# Side-chain substitutions in a minibinder for an archaeal AraC effector-binding domain

The site on this archaeal AraC effector-binding domain-containing protein poses a mixed chemical problem. Aromatic side chains lie among amides, charges and loop backbone, so a binder must cover nonpolar surface while providing partners for the polar groups it buries.

Target sequence: MKRGTSMNSHDIQIVKLEPMRAASVYAFGRSPEGEAWKKLVAWAKPKGLLDSINEHPIFGFNNPNPISDNSKYGYELWIKVSSEIEPYREVRIIEFRGGPYAVTRCEALGQPYMNIPATWQHLVDWCQINNHKIGYHQSMEKFITAGDNPDNLVLDLYCPIQM

Starting sequence of the 88-residue minibinder: RFSRSFLEVFRALQRGFNEELIKALKKAIKNAESEEERELLEELLESVEEEGPRVYNYFLQKIFQYFREEYGEDDVELFIRDFFFRRR

Predicted structure:
């Protein structure tokens, strides 16, 4: 029975992300995602940047990845911002160059530790089967639902590819 | 051209952000075979010392970009793919 698999039938699309200006927050530790989100919310919410996820999309990624289940690792969040937003304390401004990606939807459905890795593996395998070489620009998860609640977490996974 | 010590930086990077990486960077700077190699490694070491683990993905991307120019895309892709399998 395949009921417990995280694999779903979401289509995989090739997209090219345009350059964007983003604010970046970062945390390093054993549970860095929550700390990074706390920093982002504290800084971004008073500015109204969390009012529309379509206007200010949020991307996340490990930086660095963990080397083992109990190791410390980093988590970084980017939120797209306009030119008037300036650096503030630990919040940095980055200029993302964009680039080509293979993208698929991941619905974590309360099992992010299984469903997110399985969806990444599916996406990478798809790229190989379809002759898209993996690129070295930043891989990202785009938040379709805000926050880190695993019960309703929906992401688009962005796998960098070479054109 | 890349020295043997530069390849040791890449191997240390695969084991994560730690003191071993910093030691490998310092050795590679000392043994650099060109001014271009030394300048790259010095920039990377300064970034690691000033920024801590936040610089890791930038560092990795710069190393892969540099390796692509020296080893070709197929070899670099294998290294990149290994890093994707470290997802949470």
């Amino acid at each position: 029975m395949k009921r417990g698999t995280s694999m779903n039938s979401h289509d995989i699309q090739i997209v090219k992300l345009e350059p964007m200006r983003a604010a970046s927050v970062y945390a390093f530790g054993r549970s860095p995602e929550g700390e990074a989100w706390k920093k982002l919310v504290a800084w971004a919410k008073p500015k109204g940047l969390l009012d529309s996820i379509n206007e200010h999309p949020i991307f996340g990624f490990n930086n660095p990845n963990p080397i083992s289940d109990n190791s410390k690792y980093g988590y970084e969040l980017w939120i797209k911002v306009s030119s008037e937003i300036e650096p503030y304390r630990e919040v940095r401004i980055i200029e993302f160059r964009g680039g080509p990606y293979a993208v698929t939807r991941c619905e974590a459905l309360g099992q992010p530790y299984m469903n997110i890795p399985a969806t990444w593996q599916h996406l990478v395998d798809w790229c190989q089967i379809n002759n898209h070489k993996i690129g070295y620009h930043q891989s990202m998860e785009k938040f379709i639902t805000a926050g880190d609640n695993p019960d309703n977490l929906v992401l688009d996974l962005y796998c960098p590819i070479q054109m | 051209r890349f020295s043997r010590s530069f390849l040791e930086v890449f191997r240390a990077l695969q084991r994560g952000f730690n003191e071993e990486l910093i030691k490998a960077l310092k050795k590679a700077i000392k043994n650099a075979e060109s001014e271009e190699e030394r300048e790259l490694l010095e920039e990377l070491l300064e970034s690691v010392e000033e920024e801590g683990p936040r610089v890791y993905n930038y560092f990795l991307q710069k190393i892969f970009q540099y390796f692509r120019e020296e080893y070709g895309e197929d070899d670099v892709e294998l290294f990149i793919r290994d890093f994707f399998f470290r997802r949470r």

All structures and binding outcomes here are computed, and none is measured. Each mutant is compared with the parent, the best design so far. Substitutions are always in the binder, and target residues are identified as such.

## Leucine in place of Pro53

Pro53, in the loop before helix 4, rests against target Phe28. The predicted verdict on leucine is greatly reduced binding. Leucine still reaches Phe28, but distant contacts with target His137 and Lys133 are lost. Proline's rigid ring may hold the loop in a shape that seats the whole binder.

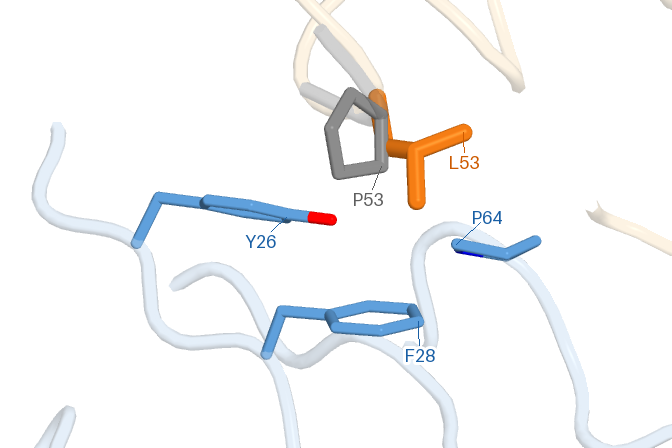
Leucine in place of Pro53 near target Tyr26, Phe28 and Pro64, with the old side chain gray, the new one orange and target residues blue. Here and below, any dashes link polar atoms that lie close in one sampled model; a bond that most other predictions lack is treated as absent in the text.

## Phenylalanine in place of Asn57

Asn57, in helix 4, hydrogen-bonds to target Gln138 and the backbone of target Asn62, while its own backbone bonds to target Asn63. Carrying phenylalanine, the binder is expected to attach far less firmly. No reliable pose emerges, probably because a bulky ring cannot fit this polar niche or replace the amide's bonds.

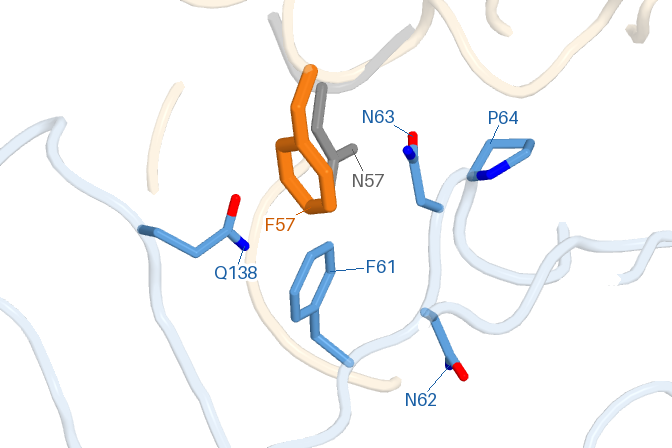
Phenylalanine in place of Asn57, near target Asn62, Asn63 and Gln138.

## Histidine in place of Glu51, leucine in place of Tyr56, tryptophan in place of Glu77

Glu51 forms a salt bridge with target Arg92, and Tyr56 lies against target Pro64. Glu77, in helix 5, contacts target Lys133 and hydrogen-bonds to the backbone of target Ile134. Consider this combination, which is predicted to worsen binding sharply. The placement becomes uncertain, and no single substitution can be blamed.

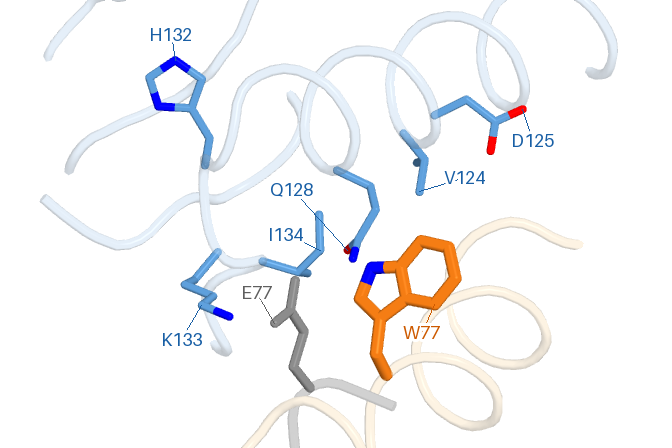
Tryptophan in place of Glu77, near target Lys133 and Ile134.

## Leucine in place of Pro53, serine in place of Tyr56 and Glu73

Pro53 and Tyr56 meet target Phe28 and Pro64, respectively, while Glu73 pairs with target Lys133. The computed verdict is much weaker binding. The complex has no dependable pose. Leucine alone causes a large predicted loss, so this mutant says little about either serine.

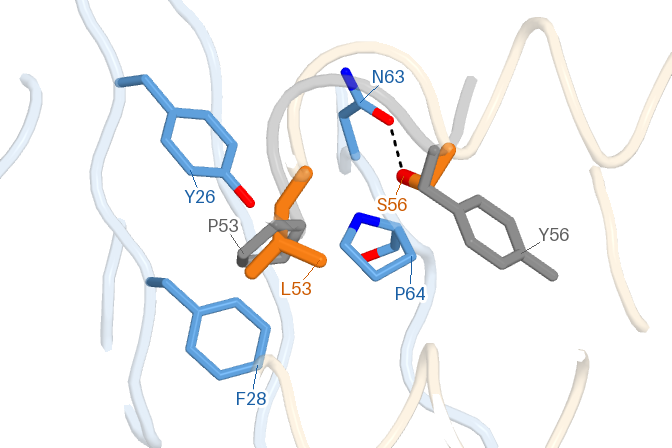
Leucine in place of Pro53 and serine in place of Tyr56, near target Phe28 and Pro64.

## Tyrosine in place of Glu51, glycine in place of Pro53, valine in place of Ile80

Glu51 and Pro53 engage target Arg92 and Phe28, and Ile80 covers target Ile134, Gly135 and Tyr136. With these substitutions, the binder is predicted to hold much less firmly. Its position is unresolved. A lost charge, a looser loop and a shorter hydrophobic side chain could each contribute.

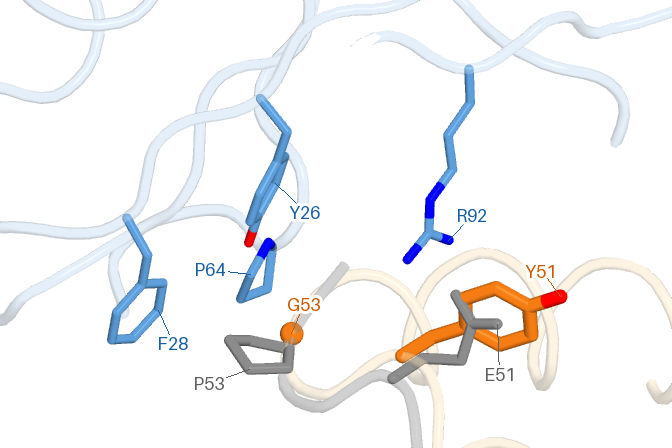
Tyrosine in place of Glu51 and glycine in place of Pro53, overlaid on the parent's pose near target Phe28 and Arg92.

## Alanine in place of Gln65, phenylalanine in place of Arg68, leucine in place of Arg87

Gln65 lies against target Tyr136, Arg68 grazes target Tyr136 and Gln162, and Arg87 contacts target Trp120. Together, the substitutions tend to leave predicted binding alone. Ala65 still meets Tyr136, Phe68 settles against Tyr136 and Gln162, and Leu87 has no lasting contact. The changes may be individually minor or may cancel.

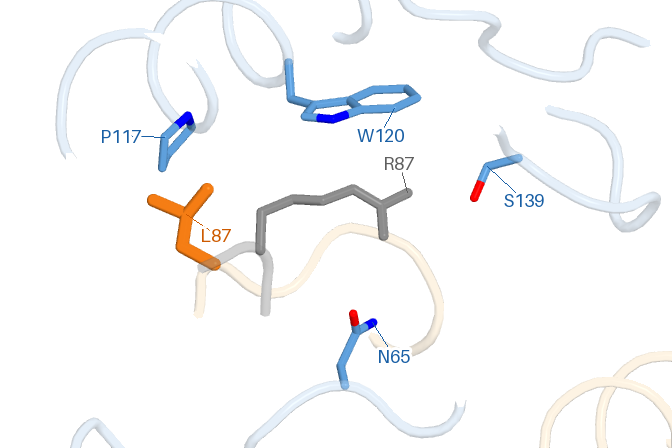
Leucine in place of Arg87, near target Asn65 and Trp120.

## Leucine in place of Pro53, alanine in place of Tyr56, arginine in place of Gln65

The original residues touch target Phe28, Pro64 and Tyr136, respectively. The modelled verdict is reduced binding. Each replacement keeps its partner, and helix 1 gains contact with target Ile67, but Glu77 loses its hydrogen bond to target Ile134. The decline is milder than with leucine alone, suggesting partial compensation by the other substitutions.

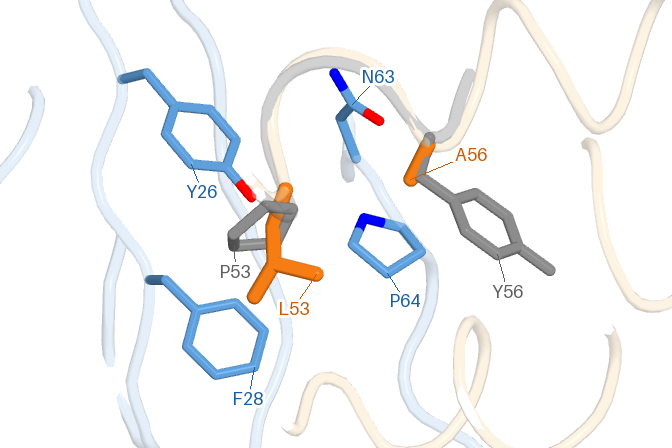
Leucine in place of Pro53 and alanine in place of Tyr56, near target Phe28 and Pro64.

## Glutamate in place of Phe85

Phe85, in the C-terminal tail, has no persistent target contact in the parent. Carrying glutamate, the binder is expected to attach far less firmly. No credible pose is found, which the parent's contacts do not explain. The ring may support the binder's own structure, or a charge may be unwelcome here.

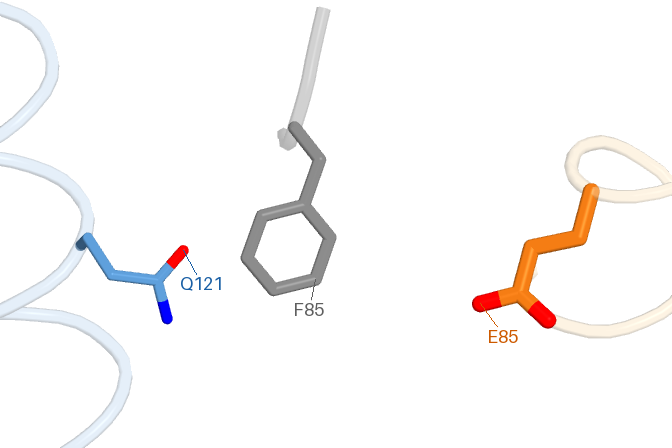
Glutamate in place of Phe85, overlaid on the parent's pose near target Gln121.

## Glutamine in place of Arg15, glutamate in place of Gln61, serine in place of Glu73

Arg15 brushes target Ile67, and Glu73 pairs with target Lys133. Gln61 contacts target Tyr136 and His137 and hydrogen-bonds to target Gln138. Consider this set, which leaves predicted binding about where it was. Gln15 remains marginal, Glu61 keeps only Tyr136, and Ser73 scarcely reaches Lys133. The lost polar interactions appear dispensable in this combination.

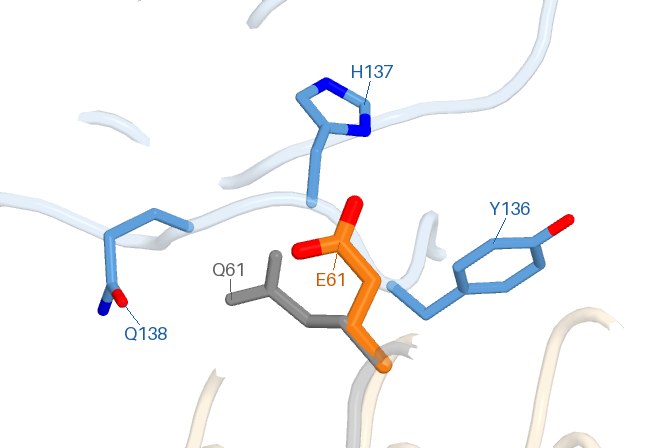
Glutamate in place of Gln61, near target Tyr136, His137 and Gln138.

## Phenylalanine in place of Arg68

Arg68, in helix 4, only skims target Tyr136 and Gln162. The predicted verdict on phenylalanine alone is essentially unchanged binding. The ring lies against both residues, but added contact at this apparently peripheral position seems to be worth little.

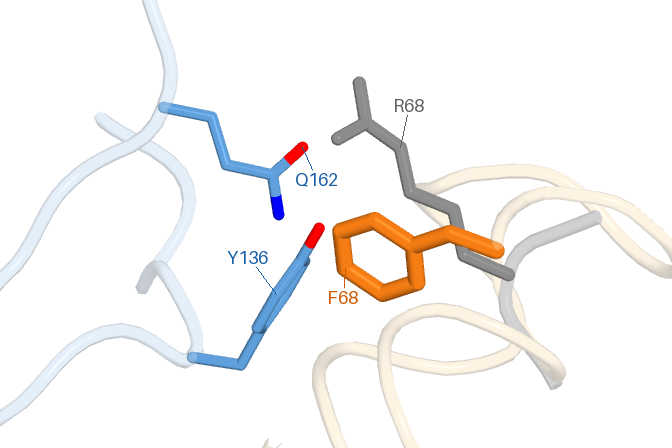
Phenylalanine in place of Arg68, near target Tyr136 and Gln162.

## Tryptophan in place of Glu73

Glu73, in helix 5, forms a salt bridge with target Lys133. Carrying tryptophan, the binder is expected to attach with about equal firmness. The indole finds no stable partner, and the binder's Asp74 also loses its bridge to Lys133. These ion pairs probably contribute little, as is common where water competes for charges.

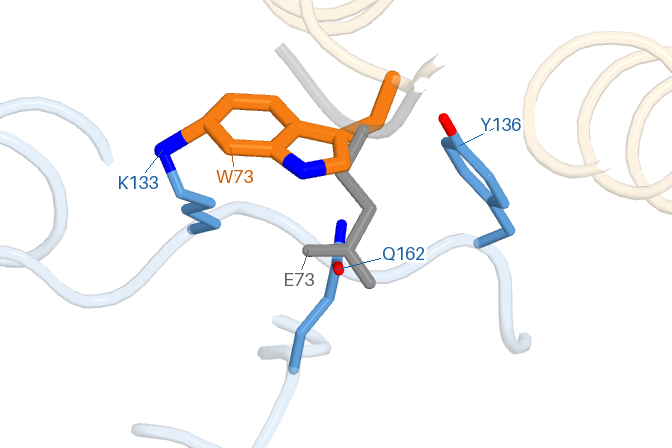
Tryptophan in place of Glu73, near target Lys133, Tyr136 and Gln162.

## Alanine in place of Pro53, threonine in place of Arg54 and Asn57

Arg54 lies along target Tyr26 and Arg92 and hydrogen-bonds to target Ser24 and the backbone of target Glu90. Pro53 meets target Phe28, and Asn57 bonds to target Asn62, Asn63 and Gln138. Changing all three tends to worsen predicted binding severely. No pose is well defined, plausibly because a closely connected patch is disrupted, though the individual effects cannot be separated.

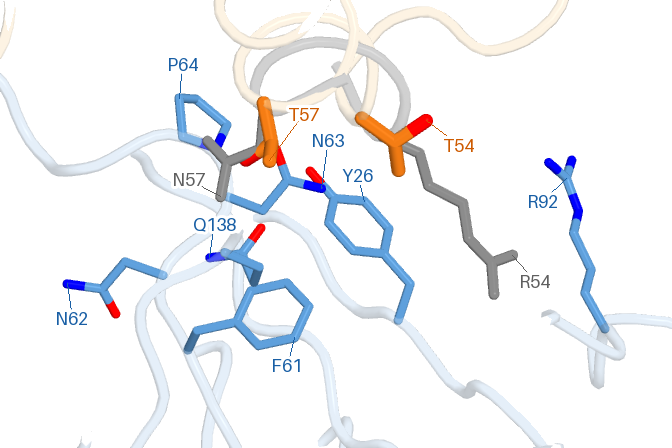
Threonine in place of Arg54 and Asn57, overlaid on the parent's pose near target Tyr26, Asn63, Arg92 and Gln138.

## Alanine in place of Asn57

The Asn57 amide links target Gln138 with the backbone of target Asn62. The computed verdict on alanine is reduced binding. Only the main-chain bond to target Asn63 survives at this position. The loss is smaller than with phenylalanine, suggesting that missing hydrogen bonds cost less here when no bulk is added.

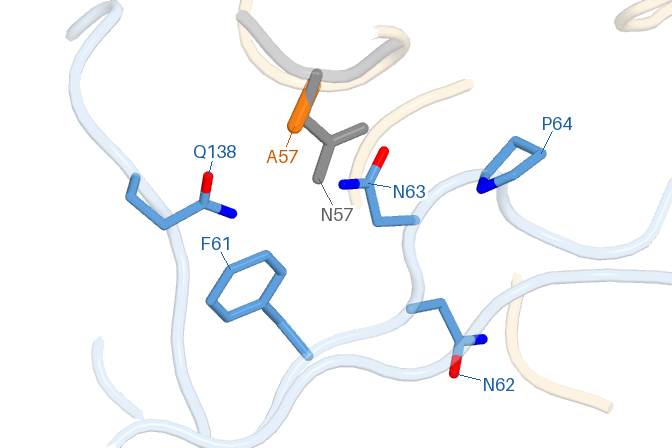
Alanine in place of Asn57, near target Asn62, Asn63 and Gln138.

## Glutamine in place of Glu77

Glu77 rests on target Lys133 and Ile134 and hydrogen-bonds to the latter's backbone. Carrying glutamine, the binder is predicted to attach more firmly, and this mutant becomes the parent. Gln77 keeps those contacts, while Glu73 gains hydrogen bonds to target Tyr136 and Gln162, and the binder's Val76 meets Tyr136. A neutral amide is probably cheaper to bury than a carboxylate, and it can donate a hydrogen bond as well as accept one.

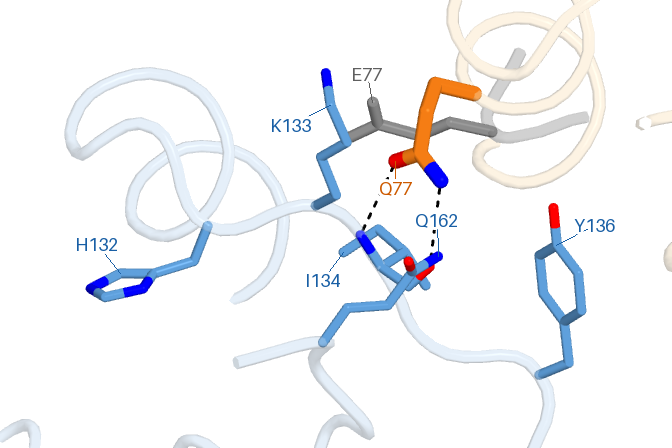
Glutamine in place of Glu77, near target Lys133, Ile134 and Tyr136.

## Threonine in place of Asn57, serine in place of Arg87 and Arg88

In the Gln77 parent, Asn57 retains its polar network, Arg87 grazes target Asn65, and Arg88 grazes target Asn62 and Pro117. Consider these substitutions, which leave predicted binding about the same, so the parent is retained. Thr57 contacts target Phe61 and keeps bonds to target Asn63 and Gln138, while the serines make little or no contact. A small polar residue seems adequate at position 57 in this setting.

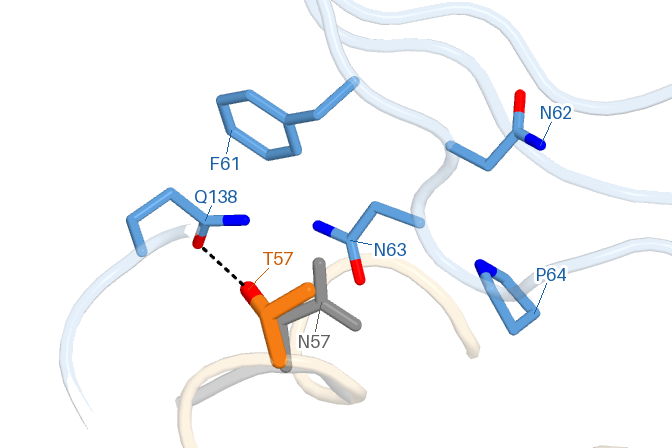
Threonine in place of Asn57, near target Phe61, Asn63 and Gln138.

## Alanine in place of Ser5, serine in place of Tyr56, leucine in place of Arg81

Ser5 has no regular target partner, and Tyr56 lies against target Pro64. Arg81 contacts target Val124 and Gln128 and pairs with target Asp125. The predicted verdict is improved binding, and all three substitutions are carried forward. Leu81 keeps only Gln128, and neither Ala5 nor Ser56 holds a contact.

Elsewhere, the binder's Pro53 trades target Tyr26 for Pro64, Glu51 meets Tyr26, and Phe17 reaches target Phe28, while Arg54 and Asn57 each lose a hydrogen bond. A smaller residue at position 56 may let the loop reseat, but no substitution can be credited alone.

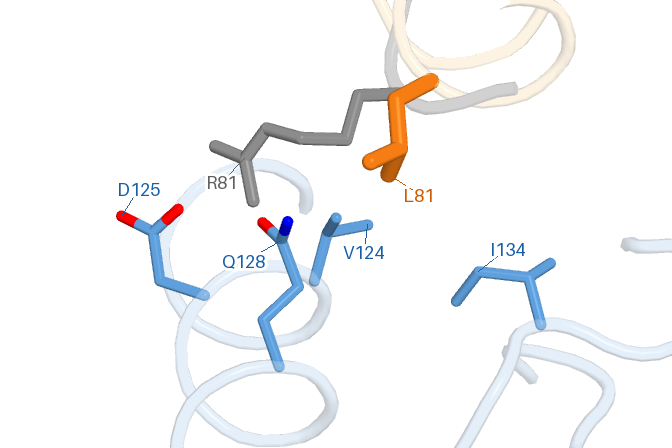
Leucine in place of Arg81, near target Val124, Asp125 and Gln128.

## The final design and the preferences of the site

The best design carries Ala5, Ser56, Gln77 and Leu81. It has a confidently modelled interface and is predicted to bind better than the starting design.

Final sequence: RFSRAFLEVFRALQRGFNEELIKALKKAIKNAESEEERELLEELLESVEEEGPRVSNYFLQKIFQYFREEYGEDDVQLFILDFFFRRR

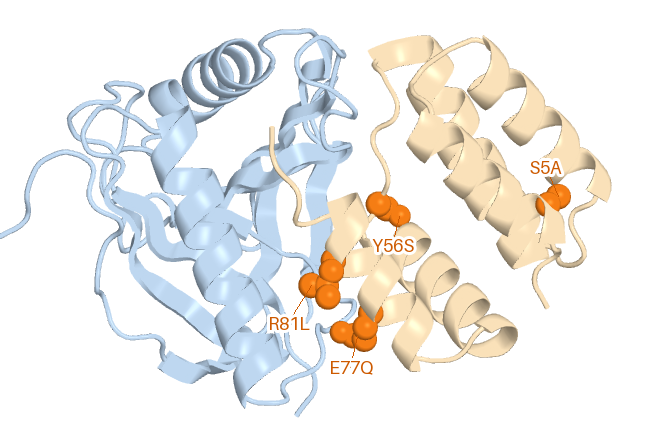
The final complex, with the target pale blue, the binder pale orange and side chains that differ from the start as orange spheres.

The predictions favor proline at binder position 53, against target Phe28 and Pro64, and a small hydrogen-bonding residue at 57, near target Gln138. They favor neutral glutamine over glutamate at 77, beside the backbone of target Ile134, and phenylalanine over glutamate at 85, which in the final complex lies against target Trp120, Val124 and Ser139. Glu51 and Arg54 near target Tyr26 and Arg92, and Phe64 and Ile80 on target Tyr136, also carry the modelled interface, although none is tested alone.

Positions 68, 73, 87 and 88 appear tolerant, and the final design does without a ring at 56 or a salt bridge at 81. The predictions argue against replacing Pro53, putting a bulky ring or alanine at 57, and introducing a negative charge at 85.